A Nanobody against a YdbL Family Protein: Mutations at the Interface

Target, YdbL family protein from Oceanospirillaceae: MIKYALKTVMKPFILLTLMFSLANTAWALSLDEAKSQGLVGELSNGYLGLVKNGNAAVKNLVDDINRKRRAAYAAKAKKAGVELKIIEIRIGERLQERANKGEYVQRSNGQWQQK
Starting nanobody, with residues numbered sequentially along the chain: EVQLVESGGGLVQPGGSLRLSCAASGFTITDYTMAWFRQAPGKEREGVSGIDPEIDVAYYADSVKGRFTISSDNAKNTVYLQMNSLRPEDTAVYYCARLPRKKLGGSLSPENAYWGKGTLVTVSS

This is the structural model for those sequences.
């Protein structure tokens, strides 16, 4: 009976399990995916914030990117001879302005706005 | 049509310097993240450095920090990679890439990249 099910019709449970096992391959979460899923958005200060309660992977993504952003902003501020906060605010405003439709930006009152 | 044309590769001794150029046409570099990747023989292509030319914010792989500098000349629609203190392990084909703008601070991944043809850098005695 299993022989015939494999040739002609697989049992729904076996087929579903195989497809589910293949589909359960974990993909690394990218910034593009996190933004398109509405999980993260741009704060006004040039850093990412959590739009929704995210799992550890989303939080780690945000923390890692913000660390890299802060290092780059600090280098730019040092080269320009200005305070880090000035660079953070200027870049933050630009990133929010250029955010794609459907992405989130945080307003000054703390509310998230979808573009 | 989108084109990325790399130049400036060559043979150099350890400790030497090279400057790579990537001339872009068919798009405006300030609309994208621009990056350099490299691929050594038998290895996977890896991200080296990226820049957001609109806001002039640059990122580097740990292996090249302090030795390599990425920059752009937006008026010439061109990205550069200044490579100093070159080591034999820097030997690779270097590729210019156009990446989606959303990559600011993210990992330099090859997803949705547009690639140049590459320029060979050989660091050898």
């Amino acid at each position: 009976m299993i022989k015939y099910a494999l040739k002609t019709v697989m049992k729904p449970f076996i087929l579903l399990t195989l497809m589910f096992s293949l589909a359960n391959t974990a993909w690394a979460l990218s910034l593009d995916e996190a933004k398109s899923q509405g999980l993260v958005g741009e704060l006004s200060n040039g850093y990412l914030g959590l739009v929704k309660n995210g799992n550890a992977a989303v939080k780690n993504l945000v923390d890692d990117i913000n660390r890299k952003r802060r290092a780059a902003y600090a280098a730019k501020a040092k080269k320009a001879g200005v305070e880090l906060k000035i660079i953070e605010i200027r870049i933050g405003e630009r990133l929010q302005e250029r955010a794609n439709k459907g992405e989130y930006v945080q307003r000054s009152n703390g509310q998230w706005q979808q573009k | 049509e989108v084109q990325l044309v790399e130049s400036g590769g060559g043979l150099v001794q350890p400790g030497g310097s090279l400057r790579l150029s990537c001339a872009a046409s068919g798009f405006t570099i300030t609309d994208y993240t621009m990056a350099w990747f490299r691929q050594a023989p038998g290895k996977e292509r890896e991200g080296v450095s990226g820049i957001d030319p609109e806001i002039d914010v640059a990122y580097y792989a740990d292996s090249v920090k302090g030795r390599f500098t990425i920059s752009s000349d937006n008026a010439k629609n061109t990205v550069y990679l200044q490579m100093n203190s070159l080591r034999p392990e820097d030997t690779a084909v270097y590729y210019c890439a156009r990446l989606p703008r959303k990559k600011l601070g993210g990992s330099l991944s090859p997803e949705n990249a547009y690639w140049g043809k590459g320029t060979l850098v050989t660091v050898s005695s």
The structures, and every gain, loss or lack of change reported here, are computational estimates, not measurements.

1. Problem: The starting nanobody is the first current lead. In its CDR2, Ile55 packs on the target's Ile91, and its backbone hydrogen-bonds to the target's Lys76. What happens if the mutation I55F puts an aromatic ring here?
Solution: The mutant is predicted to be strongly deleterious, so the current lead stays. The model finds no binding arrangement it can trust, which leaves no new contacts to read. Phenylalanine is nonpolar like isoleucine but larger, so a likely reason is that this spot has little room for a ring.

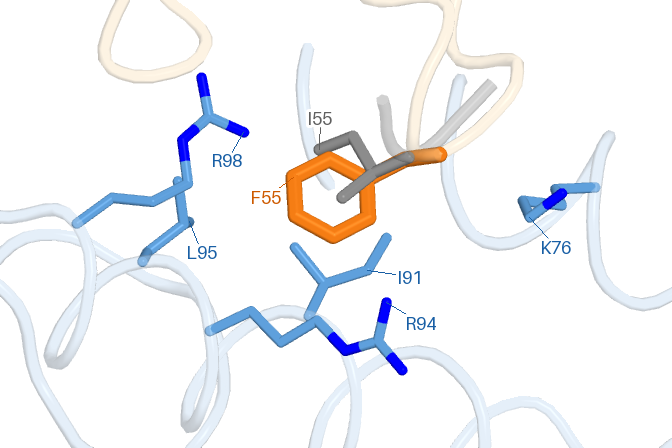
Close-up of I55F, with the old side chain in gray, the new one in orange and target residues, including Lys76, Ile91 and Arg94, in blue. Throughout, dashed lines are the polar contacts of just the one model drawn; the text follows the consensus of the predictions, so the two can differ.

2. Problem: Arg101, in CDR3, packs on the target's Arg98 while its positive charge sits close to those of the target's Arg94 and Arg98. Does R101L, which removes that charge, help?
Solution: No; by the model, this mutant is far less likely to bind, and the current lead is kept. Again no reliable interface is predicted. Relief from like charges evidently does not rescue it. Perhaps a greasy side chain suits this positively charged patch poorly, though the contacts cannot confirm that.

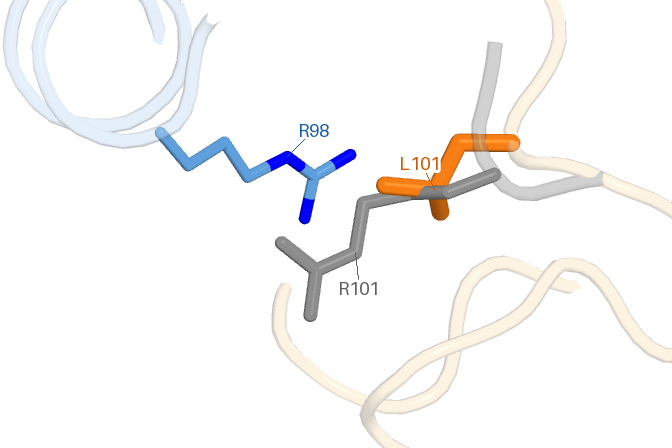
Close-up of R101L laid onto the earlier design's pose, with the target's Arg98.

3. Problem: Leu104, in CDR3, packs on the target's Arg69 and Leu95, and its backbone hydrogen-bonds to Arg69. Can L104Y, a larger aromatic residue with a hydroxyl group, do the same work?
Solution: The mutation is predicted to diminish binding, plainly though not drastically, and the current lead is unchanged. Tyr104 still packs on Arg69 and Leu95, but the backbone hydrogen bond is gone, and the binder's Lys103 loses its salt bridge with the target's Asp32. The bulkier side chain probably keeps its own packing at the expense of the contacts around it.

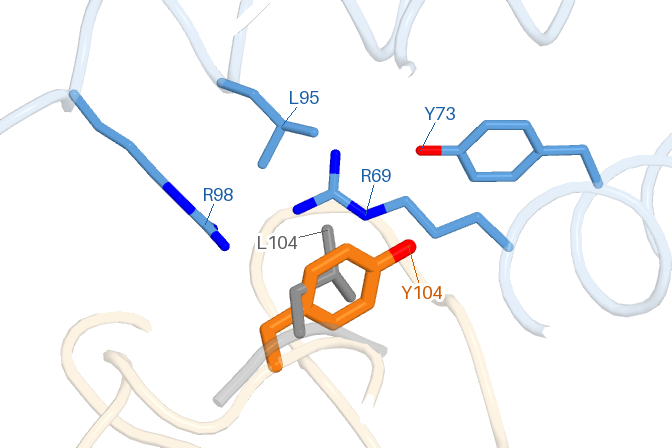
Close-up of L104Y, with the target's Arg69, Tyr73, Leu95 and Arg98.

4. Problem: Glu54, in CDR2, forms salt bridges with the target's Arg94 and Arg98 and also packs on Arg94. What if E54S leaves a short, uncharged side chain in its place?
Solution: Predicted binding falls sharply, and the mutant is set aside. No dependable interface emerges from the model. Serine is polar but carries no negative charge, so the loss of both salt bridges is the likely cause.

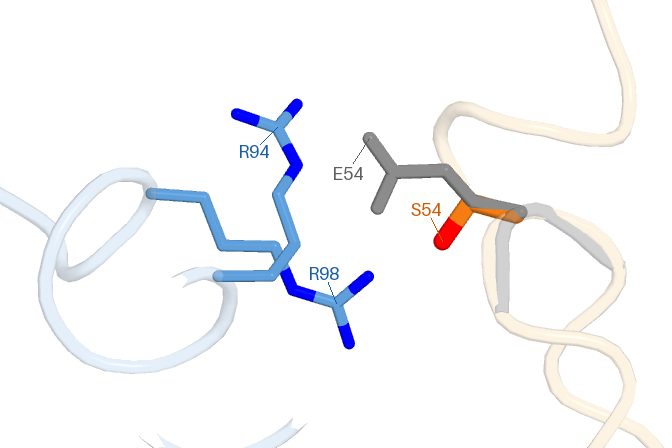
Close-up of E54S laid onto the earlier design's pose, with the target's Arg94 and Arg98.

5. Problem: Gly105, in CDR3, has no side chain and makes only slight contact with the target's Ile65, Lys68 and Arg69. Does G105F turn this empty position into a useful one?
Solution: The mutation is predicted to be neutral, and the current lead stays in place. Phe105 packs on Lys68, Arg69 and Ala72, and the binder's Lys102 now packs on the target's Lys35. Against that, Lys103 loses its salt bridge with Asp32, while Leu104 loses its backbone hydrogen bond to Arg69 and its packing on Leu95. The new contacts seem to be paid for by losses next door.

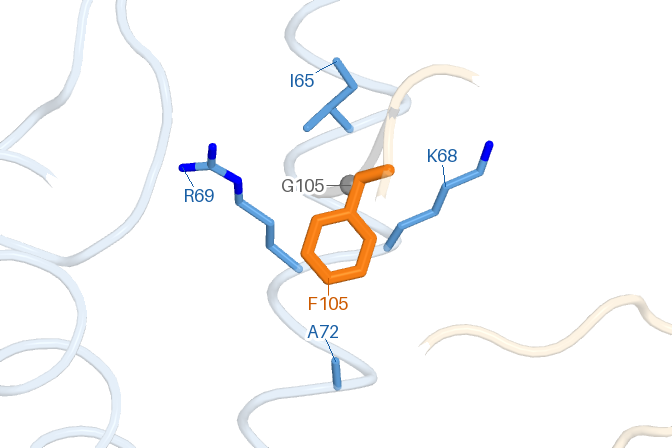
Close-up of G105F, with the target's Ile65, Lys68, Arg69 and Ala72.

6. Problem: Asp56, in CDR2, forms a salt bridge with the target's Lys76. How does the interface respond to D56P, which brings in an uncharged, rigid residue?
Solution: Badly: the mutant is predicted to be strongly deleterious, and it is not carried forward. The model offers no arrangement worth trusting. Proline cannot pair with Lys76, and that missing charge probably contributes.

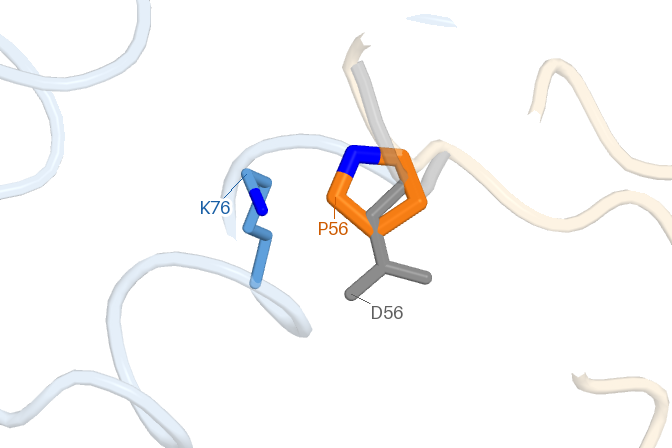
Close-up of D56P laid onto the earlier design's pose, with the target's Lys76.

7. Problem: Return to Gly105, which only grazes Ile65, Lys68 and Arg69 on the target. What does a small polar side chain do here, as in G105S?
Solution: It is predicted to be beneficial, and this mutant becomes the current lead. Ser105 packs on the target's Leu31 and Ile65. Nearby, Lys103 gains packing on Leu31 and Lys35 and a backbone hydrogen bond to Arg69, while Lys102 gives up its packing on Asp32. A plausible reading is that serine is small enough to add contact without crowding the neighbouring CDR3 residues.

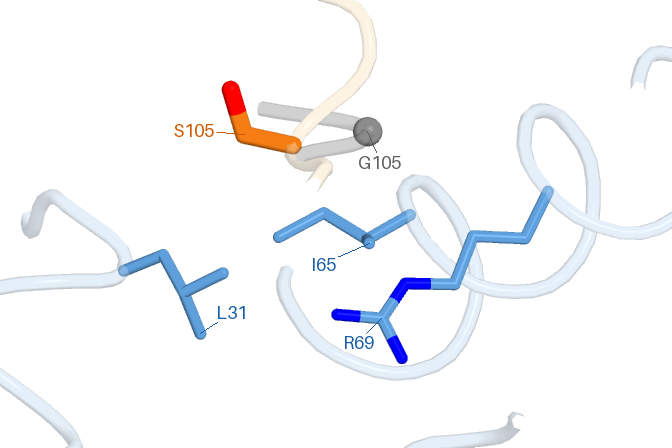
Close-up of G105S, with the target's Leu31, Ile65 and Arg69.

8. Problem: In the current lead, Ile55 packs on the target's Ile91 and Arg94 and keeps its backbone hydrogen bond to Lys76. I55L moves the branch point of the side chain without adding atoms. Does so small a mutation matter?
Solution: Yes; it is predicted to boost binding, and the mutant is the new current lead. Leu55 keeps the hydrogen bond to Lys76 and packs on Arg94 and Arg98, no longer on Ile91. Glu54 loses its packing on Arg94. Leucine's different shape, at the same size and polarity, may simply fit better beside the two arginines.

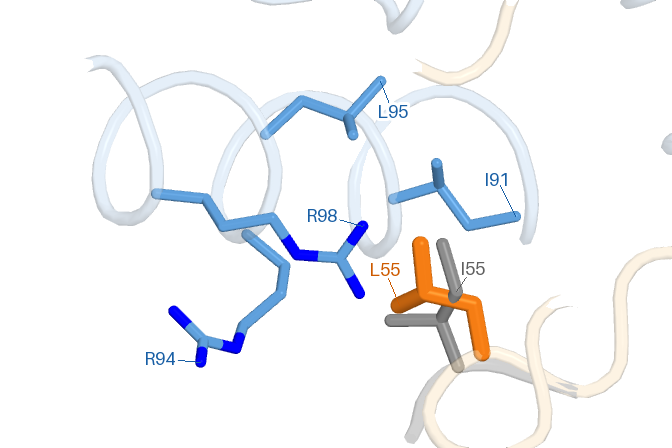
Close-up of I55L, with the target's Ile91, Arg94, Leu95 and Arg98.

9. Problem: Asp52, in CDR2, forms a salt bridge with the target's Arg98. Could an aromatic ring, introduced by D52F, pack against that arginine instead?
Solution: The model says not: this mutant is much less likely to bind, and the current lead holds. No believable interface is predicted, so no replacement packing can be claimed. Loss of the negative charge opposite Arg98 is the likely reason.

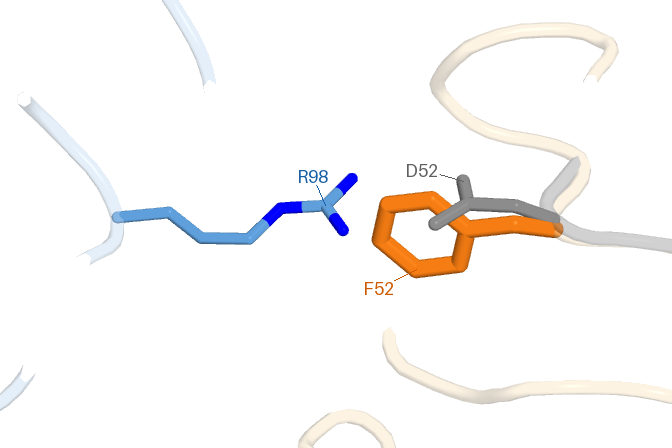
Close-up of D52F laid onto the earlier design's pose, with the target's Arg98.

10. Problem: Leu55 now packs on the target's Arg94 and Arg98, with its backbone hydrogen-bonded to Lys76. Would L55W, with its broad aromatic surface, cover more of the two arginines?
Solution: The mutation is predicted to be strongly deleterious, and Leu55 is retained. The model does not settle on a credible way to bind. As with phenylalanine at this position, the side chain is probably too bulky for the space available.

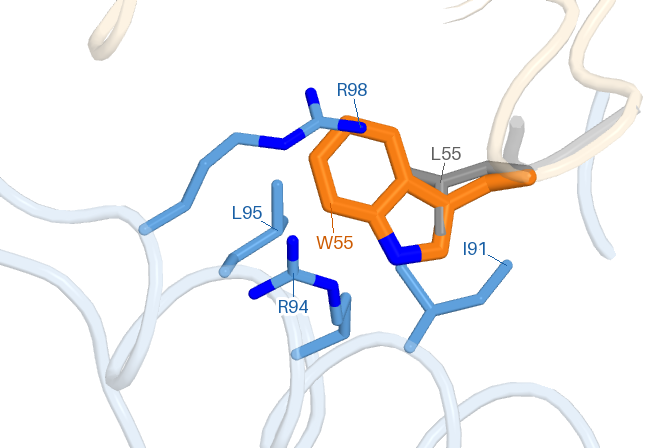
Close-up of L55W laid onto the earlier design's pose, with the target's Ile91, Arg94, Leu95 and Arg98.

11. Problem: Arg101 still packs on the target's Arg98, with like charges close by on Arg94 and Arg98. What does R101W do, replacing the charge with a large aromatic side chain?
Solution: It is predicted to diminish binding severely, and the current lead survives. Yet Trp101 does find partners, packing on Arg94, Leu95 and Arg98. Elsewhere, Leu55 loses its packing on Arg98 and Lys103 its packing on Asp32. Extra contact at one residue is evidently not enough; the large, mostly nonpolar side chain may disturb its surroundings, but these modest losses do not fully explain so large a drop.

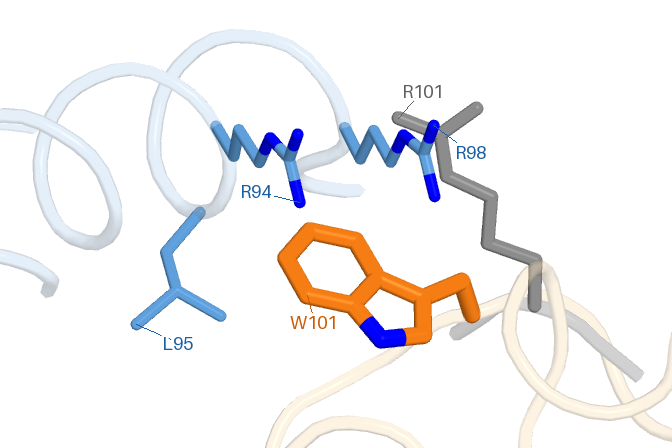
Close-up of R101W, with the target's Arg94, Leu95 and Arg98.

12. Problem: Asp52 and its salt bridge with the target's Arg98 come up again. Tyrosine is aromatic but has a polar hydroxyl group; is that enough to make D52Y acceptable?
Solution: It is not, according to the model, which predicts a strongly deleterious effect and no trustworthy interface. The current lead is unchanged. Tyrosine is polar but normally uncharged, so it cannot replace the salt bridge, which probably matters here.

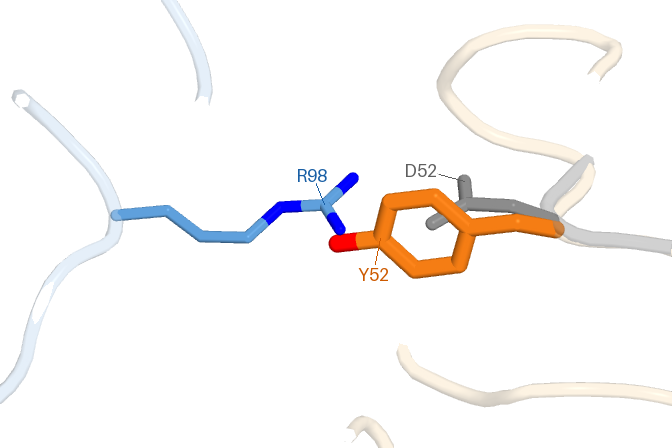
Close-up of D52Y laid onto the earlier design's pose, with the target's Arg98.

13. Problem: Leu104 packs on the target's Leu95, and its backbone hydrogen-bonds to Arg69. L104V keeps the side chain nonpolar but shortens it. Is the position that sensitive to size?
Solution: Apparently so: the mutant is far less likely to bind, by the model, and is dropped. Val104 only brushes Leu31, Ile65, Arg69 and Arg98, and the hydrogen bond and the packing on Leu95 are lost. Lys103 also loses its packing on Asp32 and Lys35 and its salt bridge with Glu103 of the target. Valine is probably too short to fill leucine's place.

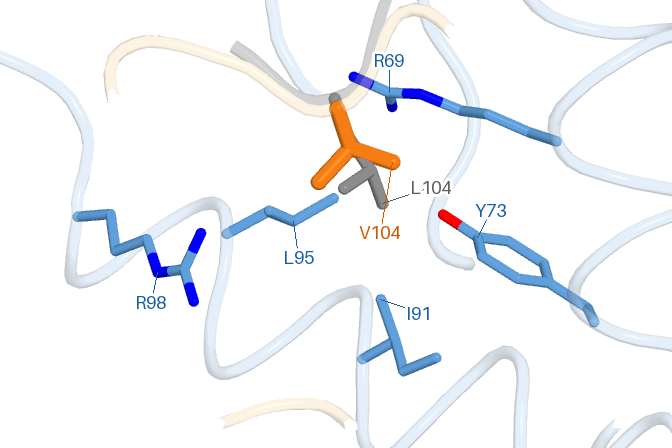
Close-up of L104V, with target residues including Arg69, Tyr73, Ile91 and Leu95.

14. Problem: Lys103, in CDR3, forms salt bridges with the target's Asp32 and Glu103 and packs on Leu31, Asp32 and Lys35. What follows from reversing its charge with K103D?
Solution: The mutation is predicted to be beneficial, and its mutant becomes the current lead. Asp103 forms a salt bridge with the target's Lys35, and its backbone hydrogen-bonds to Arg69, although its charge now lies close to the like charges of Asp32 and Glu103. Leu104 gains packing on Arg69, and Arg101 no longer sits close to Arg94. The new pairing with Lys35 may help offset the lost salt bridges, but the contacts alone do not settle why the balance is favourable.

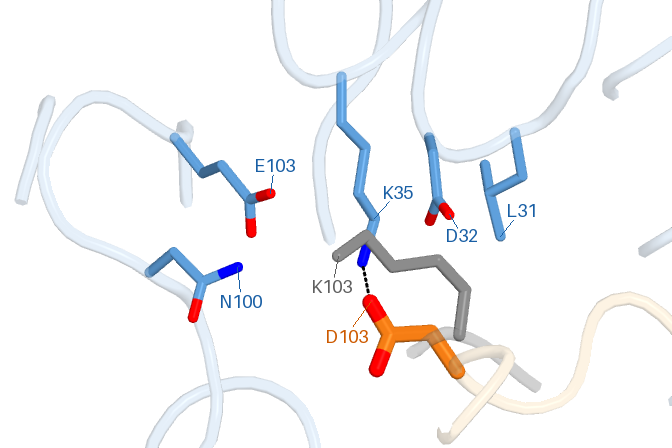
Close-up of K103D, with target residues including Leu31, Asp32, Lys35 and Glu103.

15. Problem: In this lead, Leu104 packs on the target's Arg69, Tyr73 and Leu95, with a backbone hydrogen bond to Arg69. Can L104R, long but positively charged, take over?
Solution: Predicted binding drops steeply, and Leu104 stays. The whole binder shifts on the target, leaving Arg104 in only slight contact with Leu31 and Asp32. Tyr59 gains packing on Arg69, but Asp103 loses its backbone hydrogen bond there. A positive charge is probably a poor match for a site lined by Arg69 and nonpolar Leu95.

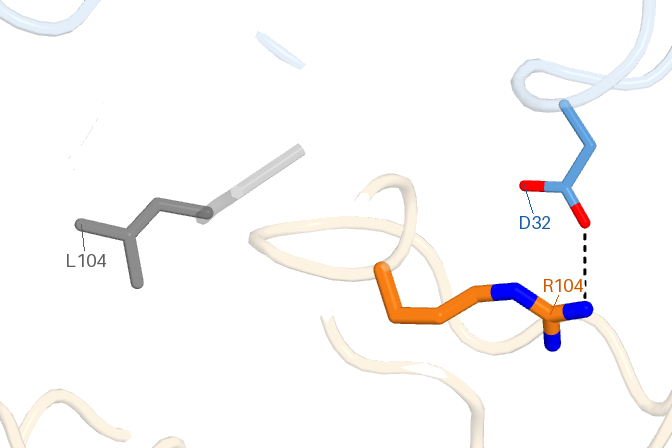
Close-up of L104R, with the old binder laid onto the new pose and the target's Asp32.

16. Problem: Ser105 packs on the target's Leu31. Does S105L, a larger and nonpolar side chain, improve on it?
Solution: The mutation is predicted to be deleterious, a plain loss rather than a collapse, and the current lead remains. The binder shifts, and Leu105 packs on Lys68 and Arg69 instead. Lys102 gains packing and a salt bridge with Asp32, but Arg101 comes close to the like charge of Arg94, and Asp103 loses its backbone hydrogen bond to Arg69. The added bulk probably forces this rearrangement.

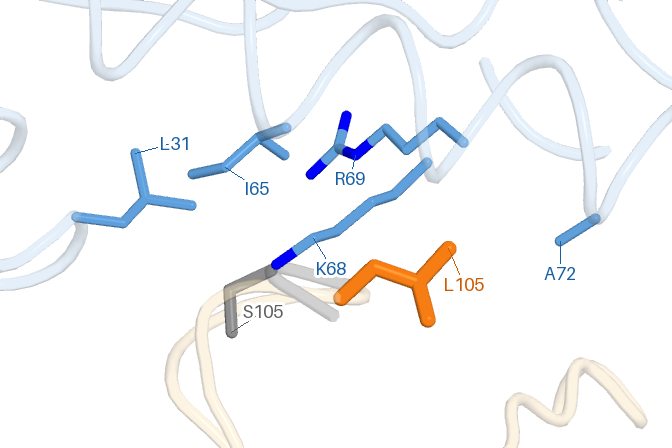
Close-up of S105L, with the target's Leu31, Ile65, Lys68, Arg69 and Ala72.

17. Problem: Arg101 packs on the target's Arg98 despite their like charges. What if R101S makes the side chain small, polar and uncharged?
Solution: The effect is predicted to be neutral, so the current lead is not replaced. Ser101 hydrogen-bonds to the target's Asp32. Val57 gains packing on Tyr73, Lys102 a backbone hydrogen bond to Arg98, and Asp103 packing on Leu31, while Leu104 loses its packing on Arg69. Serine's polarity probably lets it form a modest substitute contact, with gains and losses roughly cancelling.

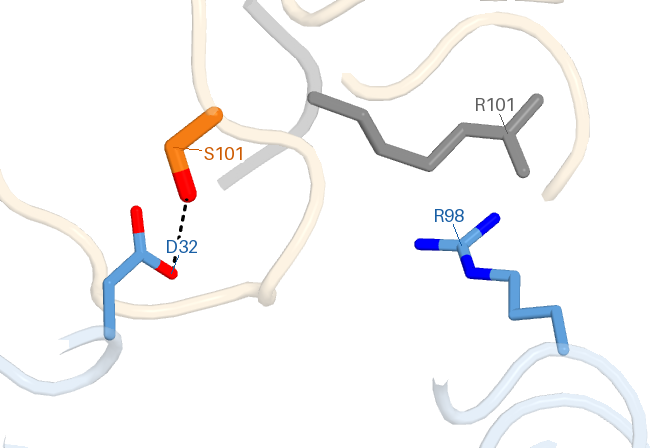
Close-up of R101S, with the target's Asp32 and Arg98.

The best design overall is therefore the mutant from problem 14, which combines G105S, I55L and K103D. It is predicted to be far better than the starting nanobody.
Final nanobody: EVQLVESGGGLVQPGGSLRLSCAASGFTITDYTMAWFRQAPGKEREGVSGIDPELDVAYYADSVKGRFTISSDNAKNTVYLQMNSLRPEDTAVYYCARLPRKDLSGSLSPENAYWGKGTLVTVSS

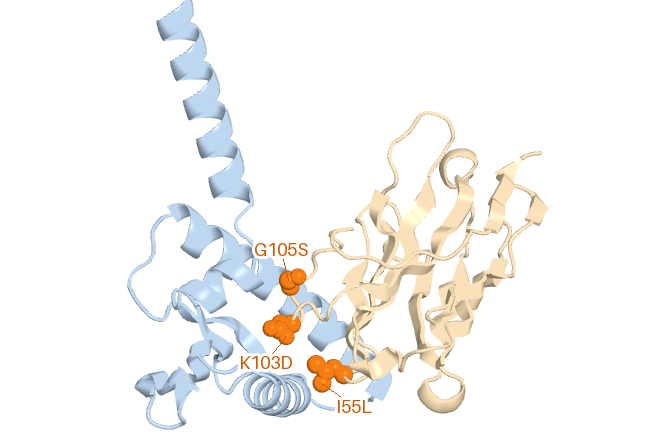
The whole final complex, with the target in pale blue, the binder in pale orange and the side chains that differ from the start as orange spheres.

What the predictions favor against this target is, first, negative charge in CDR2. Asp52, Glu54 and Asp56 face the target's Arg98, Arg94 and Lys76, and every uncharged replacement tried at these positions is strongly deleterious. Between them, position 55 wants a compact nonpolar side chain: leucine is preferred to isoleucine, and phenylalanine and tryptophan are to be avoided.

In CDR3, position 104 favors leucine, which reaches Arg69, Tyr73 and Leu95; valine, tyrosine and arginine all do worse. Position 105 favors small, polar serine. Phenylalanine there only matches the original glycine, and leucine is worse than serine. At position 103, aspartate beats lysine, perhaps through Lys35, but no other residue is tested. Position 101 tolerates arginine or serine, not leucine or tryptophan, so its positive charge does not seem essential. More contact at a single residue is no guarantee of better predicted binding: it has to come without disturbing the neighbours.